# Nanobody mutations against the ferric uptake regulation protein

An arginine on a helix of the bacterial ferric uptake regulation protein marks the site considered here, beside a patch of alanines, leucines and a proline. The structures and outcomes below are all computational predictions and have not been measured.

Target sequence: MDAKELLIRAGLSATAKRLLVVQALTEAGRPVTPQELLEPLGARMNRVTLYRILDLLVERHVATRHNAGERAFRYCLHGGPAGHAHFTCSRCGQTECLDSHALDEGLAELLARLPMRVDSAEIRFGGVCQNCLRH

Starting nanobody: DVQLVESGGGLVQAGGSLRLSCAASGFTVSTSLVYWGRQAPGKGREWVSDIIGEGGDTYYASSVKGRFTISRDNAKNTLYLQMNNLKPEDTALYYCVKLNLKNSKGGGAVWGQGTQVTVSS

In silico complex, binder last:
Amino acid sequence: MDAKELLIRAGLSATAKRLLVVQALTEAGRPVTPQELLEPLGARMNRVTLYRILDLLVERHVATRHNAGERAFRYCLHGGPAGHAHFTCSRCGQTECLDSHALDEGLAELLARLPMRVDSAEIRFGGVCQNCLRH
Amino acid sequence: DVQLVESGGGLVQAGGSLRLSCAASGFTVSTSLVYWGRQAPGKGREWVSDIIGEGGDTYYASSVKGRFTISRDNAKNTLYLQMNNLKPEDTALYYCVKLNLKNSKGGGAVWGQGTQVTVSS
């Protein structure tokens, strides 16, 4: 689903700056800080505008905000209705967002067995990434 | 591995035209965020134009809108900037920037070396 469709489905107008941020989150494929986004996007928008867009995307469930024990929050695209998953490599420390299709199906089955309303879920995997395994 | 090589700059009279090219390697232009920026002497970097998404939506800085046209050729993996009705204030080093966020240590972007455009009055 492209960035324009994501924004429109969330009830947001697809302004150029919003499209840039959603596209940047898509291309990252991992949780990123606002500072990391500012390097490629800073000529296009200032820090205040970036934070406002990120907050709006989180509010409308287009992005998810994470606190992984760092001073700055990290952001990634919101996973499917059942949530999303991250993999962190124990060798290189890189984190990536996993393709959630199969995980969405499995998580939805688990959530259906719970008696409460689950509003969010997060799955974290740890191990050795494909790049580090090839070494 | 990821490289951006700009070309097509030069000296041109005010009112003239130039077409810049940004040849990309190590990634696919049509599925990546790549944009044109420029830097005039003694000034900060300025965003000029980008083309976003599969549909190829185009956006321009107000200072160049109506005069510059961004395009891409997916078969050649190349981004273009057609610059018409050039003005002395368009004098700058023009460069491509490719988003590089998969690596947290890479500074978020890959920069081309740029191509100089000089517009004489």

Numbering runs sequentially along each chain and follows no antibody scheme. In the computed starting complex, the binder's Trp47 and Asp50 meet that arginine, Arg44, while CDR3 reaches the target's Arg30, Pro40 and Gln94. Each variant is built on and compared with the template, meaning the best design so far. Mutations always refer to the binder.

1. Leu99 in CDR3 rests against the target's Ala24 and Pro40, so what does p.Leu99Tyr do? The variant ranks worse, and the template stands. The tyrosine cannot be placed reliably, so there are no contacts to explain the result, though its larger, polar-tipped ring may fit this nonpolar spot poorly.

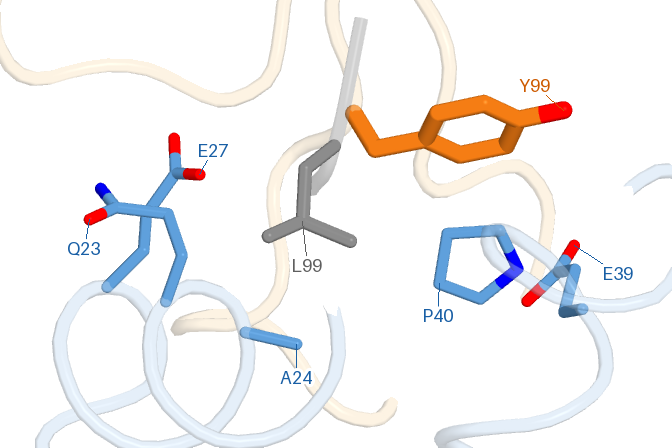
The p.Leu99Tyr site, with the old side chain gray, the new one orange, and target residues including Ala24 and Pro40 blue. The close-ups each come from a single predicted structure, whose polar contacts are dashed; the text counts only contacts that most of the models share.

2. Asp50 in CDR2 forms a salt bridge with the target's Arg44; how does p.Asp50Thr fare? It is predicted to be highly damaging and is discarded. No dependable pose emerges, but a neutral threonine cannot form a salt bridge, which makes the missing charge a likely cause.

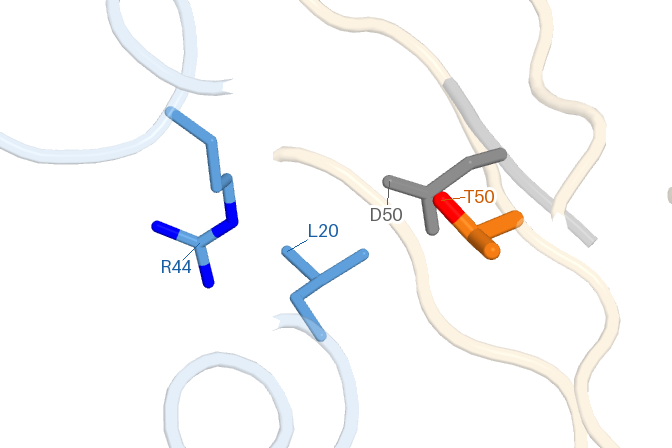
The p.Asp50Thr mutation beside the target's Leu20 and Arg44.

3. What follows from p.Gly107Pro, at a CDR3 glycine that only grazes the target's Glu39? This variant ranks better and becomes the template. The proline also just brushes Glu39, but the binder's Gly108 gains a backbone hydrogen bond to it, and the binder's Ser104 settles against the target's Arg30. Proline restricts backbone motion, so it may hold the loop in a shape that serves its neighbours.

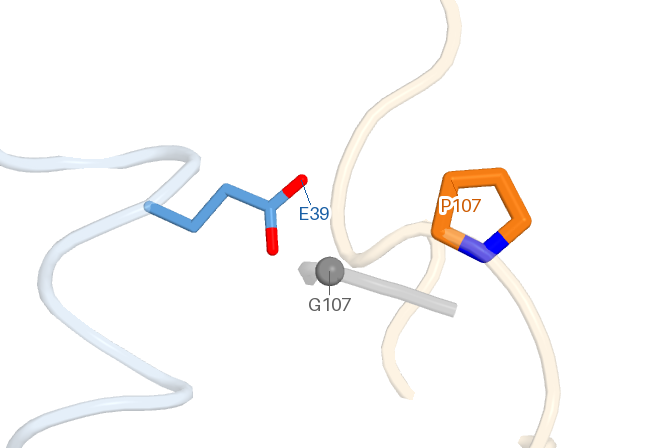
The p.Gly107Pro mutation with the target's Glu39.

4. In CDR2, Asp57 makes a salt bridge to the target's Lys4, and Tyr59 lies on the target's Ala16 and Leu19. What happens with p.Asp57Thr and p.Tyr59Leu together? The pair is superior by the score, and both are carried forward. Thr57 gives up the salt bridge and covers Ala16 and Leu19, while Leu59 touches Ala16 and Arg44. Among other shifts, the binder's Tyr35 trades a hydrogen bond to the target's Pro40 backbone for contact with Arg44, and the binder's Ile52 reaches Ala16. Better nonpolar packing may be responsible, but neither mutation can be credited alone.

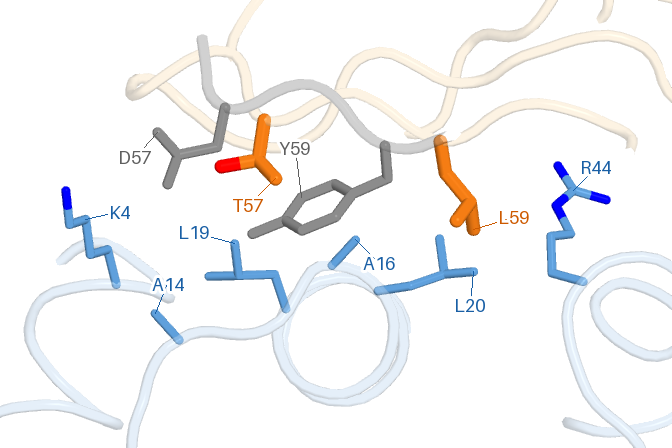
The p.Asp57Thr and p.Tyr59Leu mutations among the target's Lys4, Ala16, Leu19 and Arg44.

5. The binder's Leu59 now contacts the target's Ala16 and Arg44, while Asn100 in CDR3 skims the target's Glu27. How does p.Leu59Tyr with p.Asn100Asp compare? It ranks far worse, and neither mutation is kept. Tyr59 returns to Ala16 and Leu19 and leaves Arg44, Asp100 finds no lasting partner, and the binder's Ile52 loses Ala16. The tyrosine may undo the repacking, or the new carboxylate may be unwelcome near Glu27; this variant cannot separate the two.

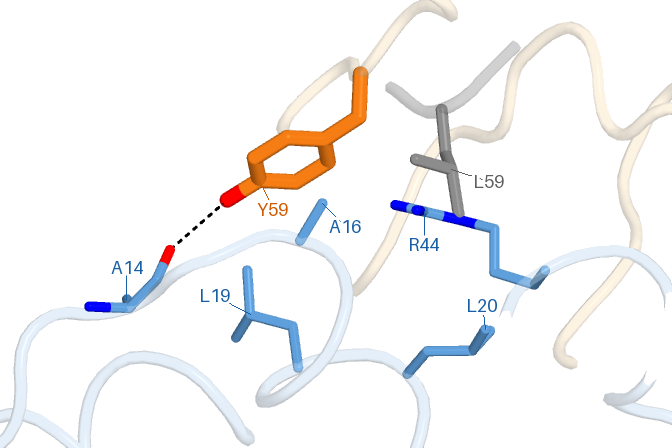
The p.Leu59Tyr mutation with the target's Ala16, Leu19 and Arg44.

6. Ser104 in CDR3 leans on the target's Arg30 and hydrogen-bonds through its backbone to the target's Gln94, so what comes of p.Ser104Lys? The ranking hardly moves, and serine stays. Lysine makes only glancing contact with both residues, which suggests that the serine's particular contacts are not essential.

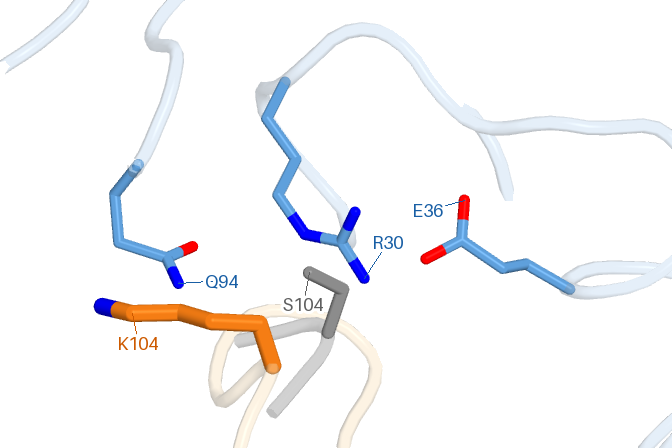
The p.Ser104Lys mutation near the target's Arg30, Glu36 and Gln94.

7. Ala109 in CDR3 has no persistent target contact in the current template; what is the effect of p.Ala109Tyr? It is predicted to be advantageous and joins the template. The ring only just reaches the target's Pro40, while the binder's Lys102 gains a hydrogen bond to the backbone of the target's Glu27. So little direct contact hardly explains the gain, which may come through the shape of the loop.

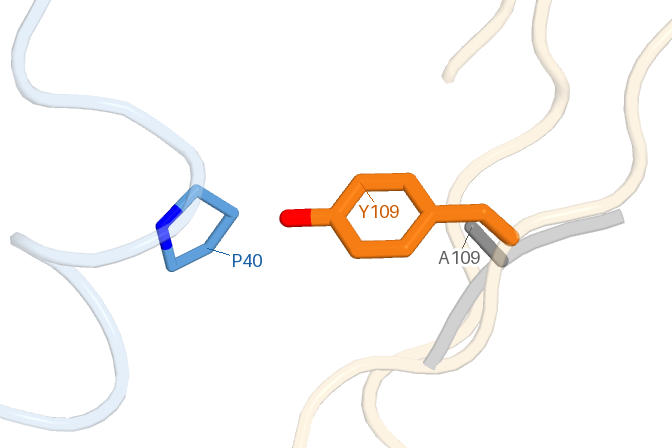
The p.Ala109Tyr mutation and the target's Pro40.

8. In this template, the binder's Ser104 hydrogen-bonds to the target's Gln94, and the binder's Pro107 sits against the target's Glu39 and Pro40. What do p.Ser104Trp and p.Pro107Trp do together? The variant is inferior by the score and is set aside. Trp104 lies against Gln94, while Trp107 spreads over the target's Ala24, Glu27, Ala28, Leu37, Glu39 and Pro40 and hydrogen-bonds to the Glu36 backbone. However, the binder's Leu101 loses Ala24 and Ala28. Displacing that leucine or giving up the proline's rigidity may outweigh the added contact, though neither tryptophan is tested alone.

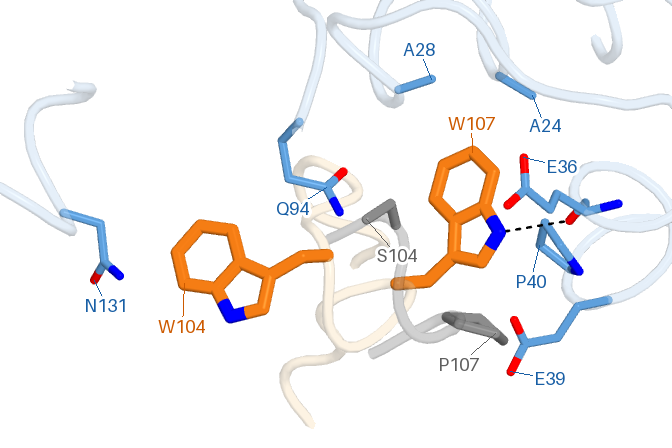
The p.Ser104Trp and p.Pro107Trp mutations with target residues including Ala24, Ala28, Pro40 and Gln94.

9. What about p.Asn103Ser, at a CDR3 residue whose backbone hydrogen-bonds to the target's Arg30? The mutation is predicted to be tolerated, ranking about level, and the template is unchanged. Serine keeps the same bond, probably because a main-chain interaction depends little on the side chain.

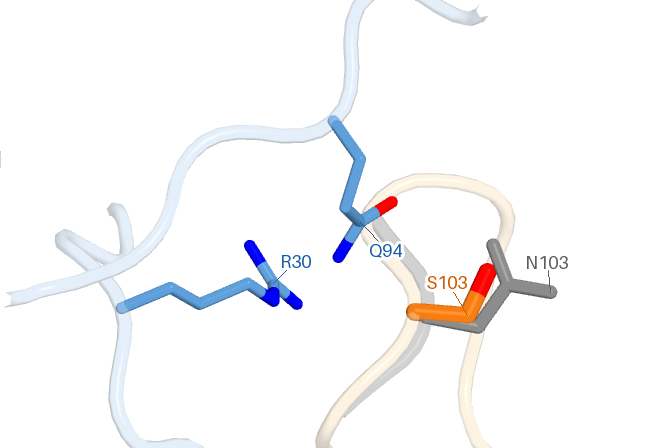
The p.Asn103Ser mutation near the target's Arg30 and Gln94.

10. The binder's Asp50 still pairs with the target's Arg44, so how does p.Asp50Thr behave in the present template? It again ranks far worse, and aspartate remains. Threonine scarcely reaches Arg44, and the binder's Leu59 and Ile52 lose contact with the target's Arg44 and Ala16, respectively. The salt bridge seems to support the surrounding packing as well as matching the charge.

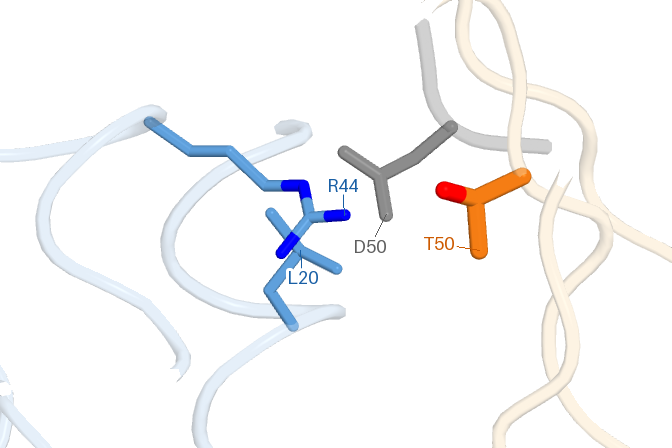
The p.Asp50Thr mutation with the target's Leu20 and Arg44.

11. Leu33 in CDR1 lies along the target's Gln23, Ala24 and Glu27; what does p.Leu33Trp bring? It is predicted to be damaging and is not adopted. Tryptophan keeps those partners and adds the target's Leu20 and Leu41. Elsewhere, the binder's Thr31 and Lys102 lose their hydrogen bonds to Gln23 and Glu27, and its Leu99 leaves the target's Pro40. The bulky ring plausibly pushes its neighbours out of position.

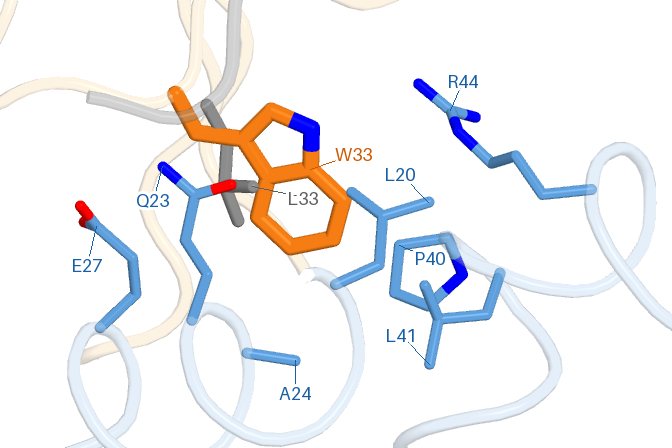
The p.Leu33Trp mutation among the target's Leu20, Gln23, Ala24, Glu27 and Leu41.

12. Lys102 in CDR3 hydrogen-bonds to the target's Glu27 backbone and, through its own backbone, to the target's Arg30. How does p.Lys102Arg rank? It comes out about even, so lysine is retained. Arginine preserves the Arg30 bond and exchanges the Glu27 bond for contact with the target's Ala28, apparently a fair trade between two long, positive side chains.

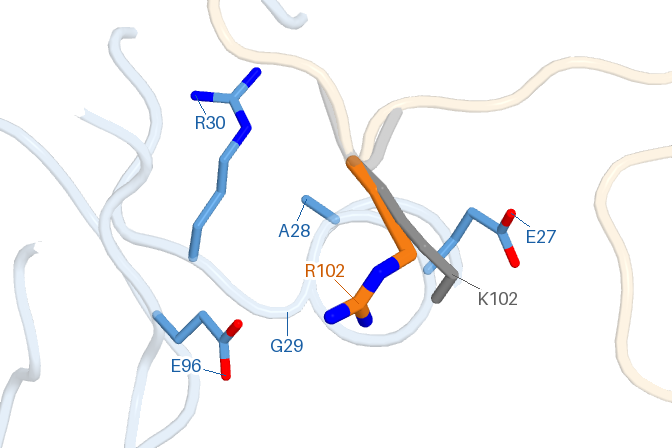
The p.Lys102Arg mutation beside the target's Glu27, Ala28 and Arg30.

13. The binder's Leu33 touches the target's Gln23, Ala24 and Glu27, and Glu54 in CDR2 sits near the similarly charged Asp2 of the target. What results from p.Leu33Trp with p.Glu54Asp? The combination ranks worse and is dropped. Trp33 adds the target's Leu20 and Leu41 but leaves Glu27, while Asp54 still places a negative charge near Asp2. The binder's Thr31, Lys102 and Asn103 lose hydrogen bonds. Given variant 11, the tryptophan is the likelier cause.

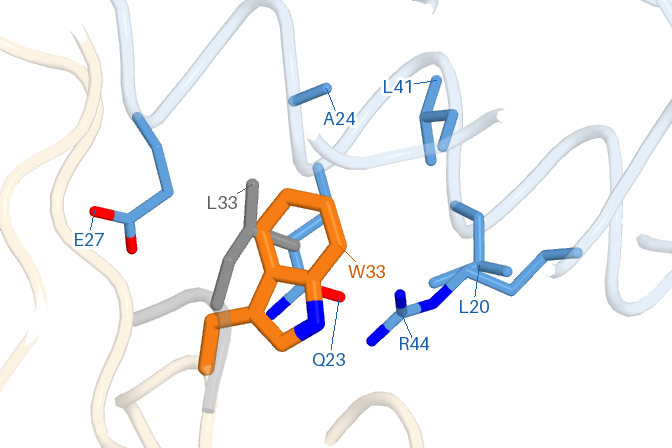
The p.Leu33Trp mutation with target residues including Leu20, Gln23, Ala24 and Leu41.

14. How does p.Asp50Ile fare, replacing the salt-bridge partner of the target's Arg44 with a hydrophobic residue? It is far inferior by the score, and the template holds. Isoleucine makes only faint contact with the target's Leu20, although the binder's Trp47 gains a hydrogen bond to the target's Ala43 backbone. Threonine and isoleucine both remove the charge, the simplest explanation, but both also branch close to the backbone, so shape could contribute.

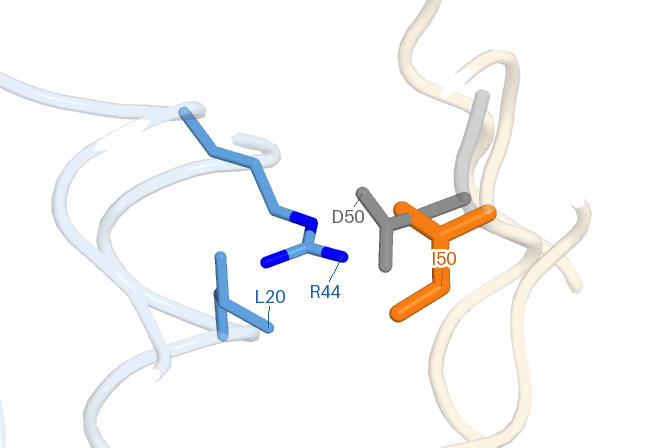
The p.Asp50Ile mutation beside the target's Leu20 and Arg44.

15. Ser32 in CDR1 lightly touches the target's Gln23 and Glu27, so what does p.Ser32Arg change? The predicted effect is about neutral, and serine stays. Arginine rests against Glu27 without forming a salt bridge, while the binder's Lys102 loses its bond to that residue's backbone. The gain and loss may cancel.

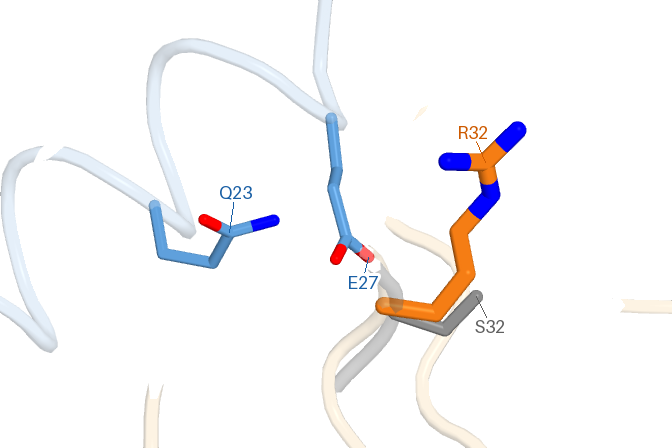
The p.Ser32Arg mutation with the target's Gln23 and Glu27.

The best design overall is variant 7, which carries p.Asp57Thr, p.Tyr59Leu, p.Gly107Pro and p.Ala109Tyr. It ranks far better than the starting nanobody, and its interface is predicted with moderate confidence.

Final nanobody: DVQLVESGGGLVQAGGSLRLSCAASGFTVSTSLVYWGRQAPGKGREWVSDIIGEGGTTLYASSVKGRFTISRDNAKNTLYLQMNNLKPEDTALYYCVKLNLKNSKGPGYVWGQGTQVTVSS

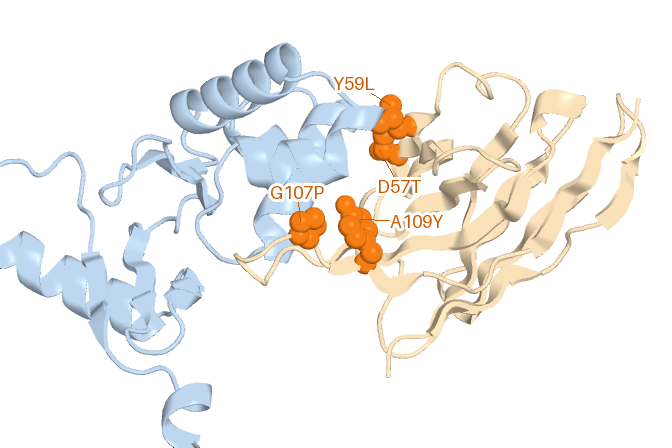
The whole final complex, with the target pale blue, the binder pale orange, and side chains that differ from the start as orange spheres.

The predictions favor, above all, an aspartate at binder position 50 facing the target's Arg44, with the binder's Tyr35, Trp47 and Leu59 packed around that arginine. Over the target's Ala16, Leu19 and Leu20, they favor modestly sized side chains with nonpolar surface: the binder's Ile52, joined by Thr57 and Leu59 as a pair. Leucines at binder positions 33, 99 and 101 cover the area around the target's Ala24, Ala28 and Pro40.

In CDR3, proline at 107 and tyrosine at 109 are preferred, perhaps for loop shape. Binder positions 102 and 103, which reach the target's Arg30 through their backbones, tolerate the single mutations tried, as do 32 and 104. The predictions argue against uncharged replacements at 50, large aromatic rings at 33 or 99, paired tryptophans at 104 and 107, and tyrosine at 59 combined with aspartate at 100. On this surface, extra contact from a bulky side chain is not expected to help when it costs the neighbouring residues their own contacts.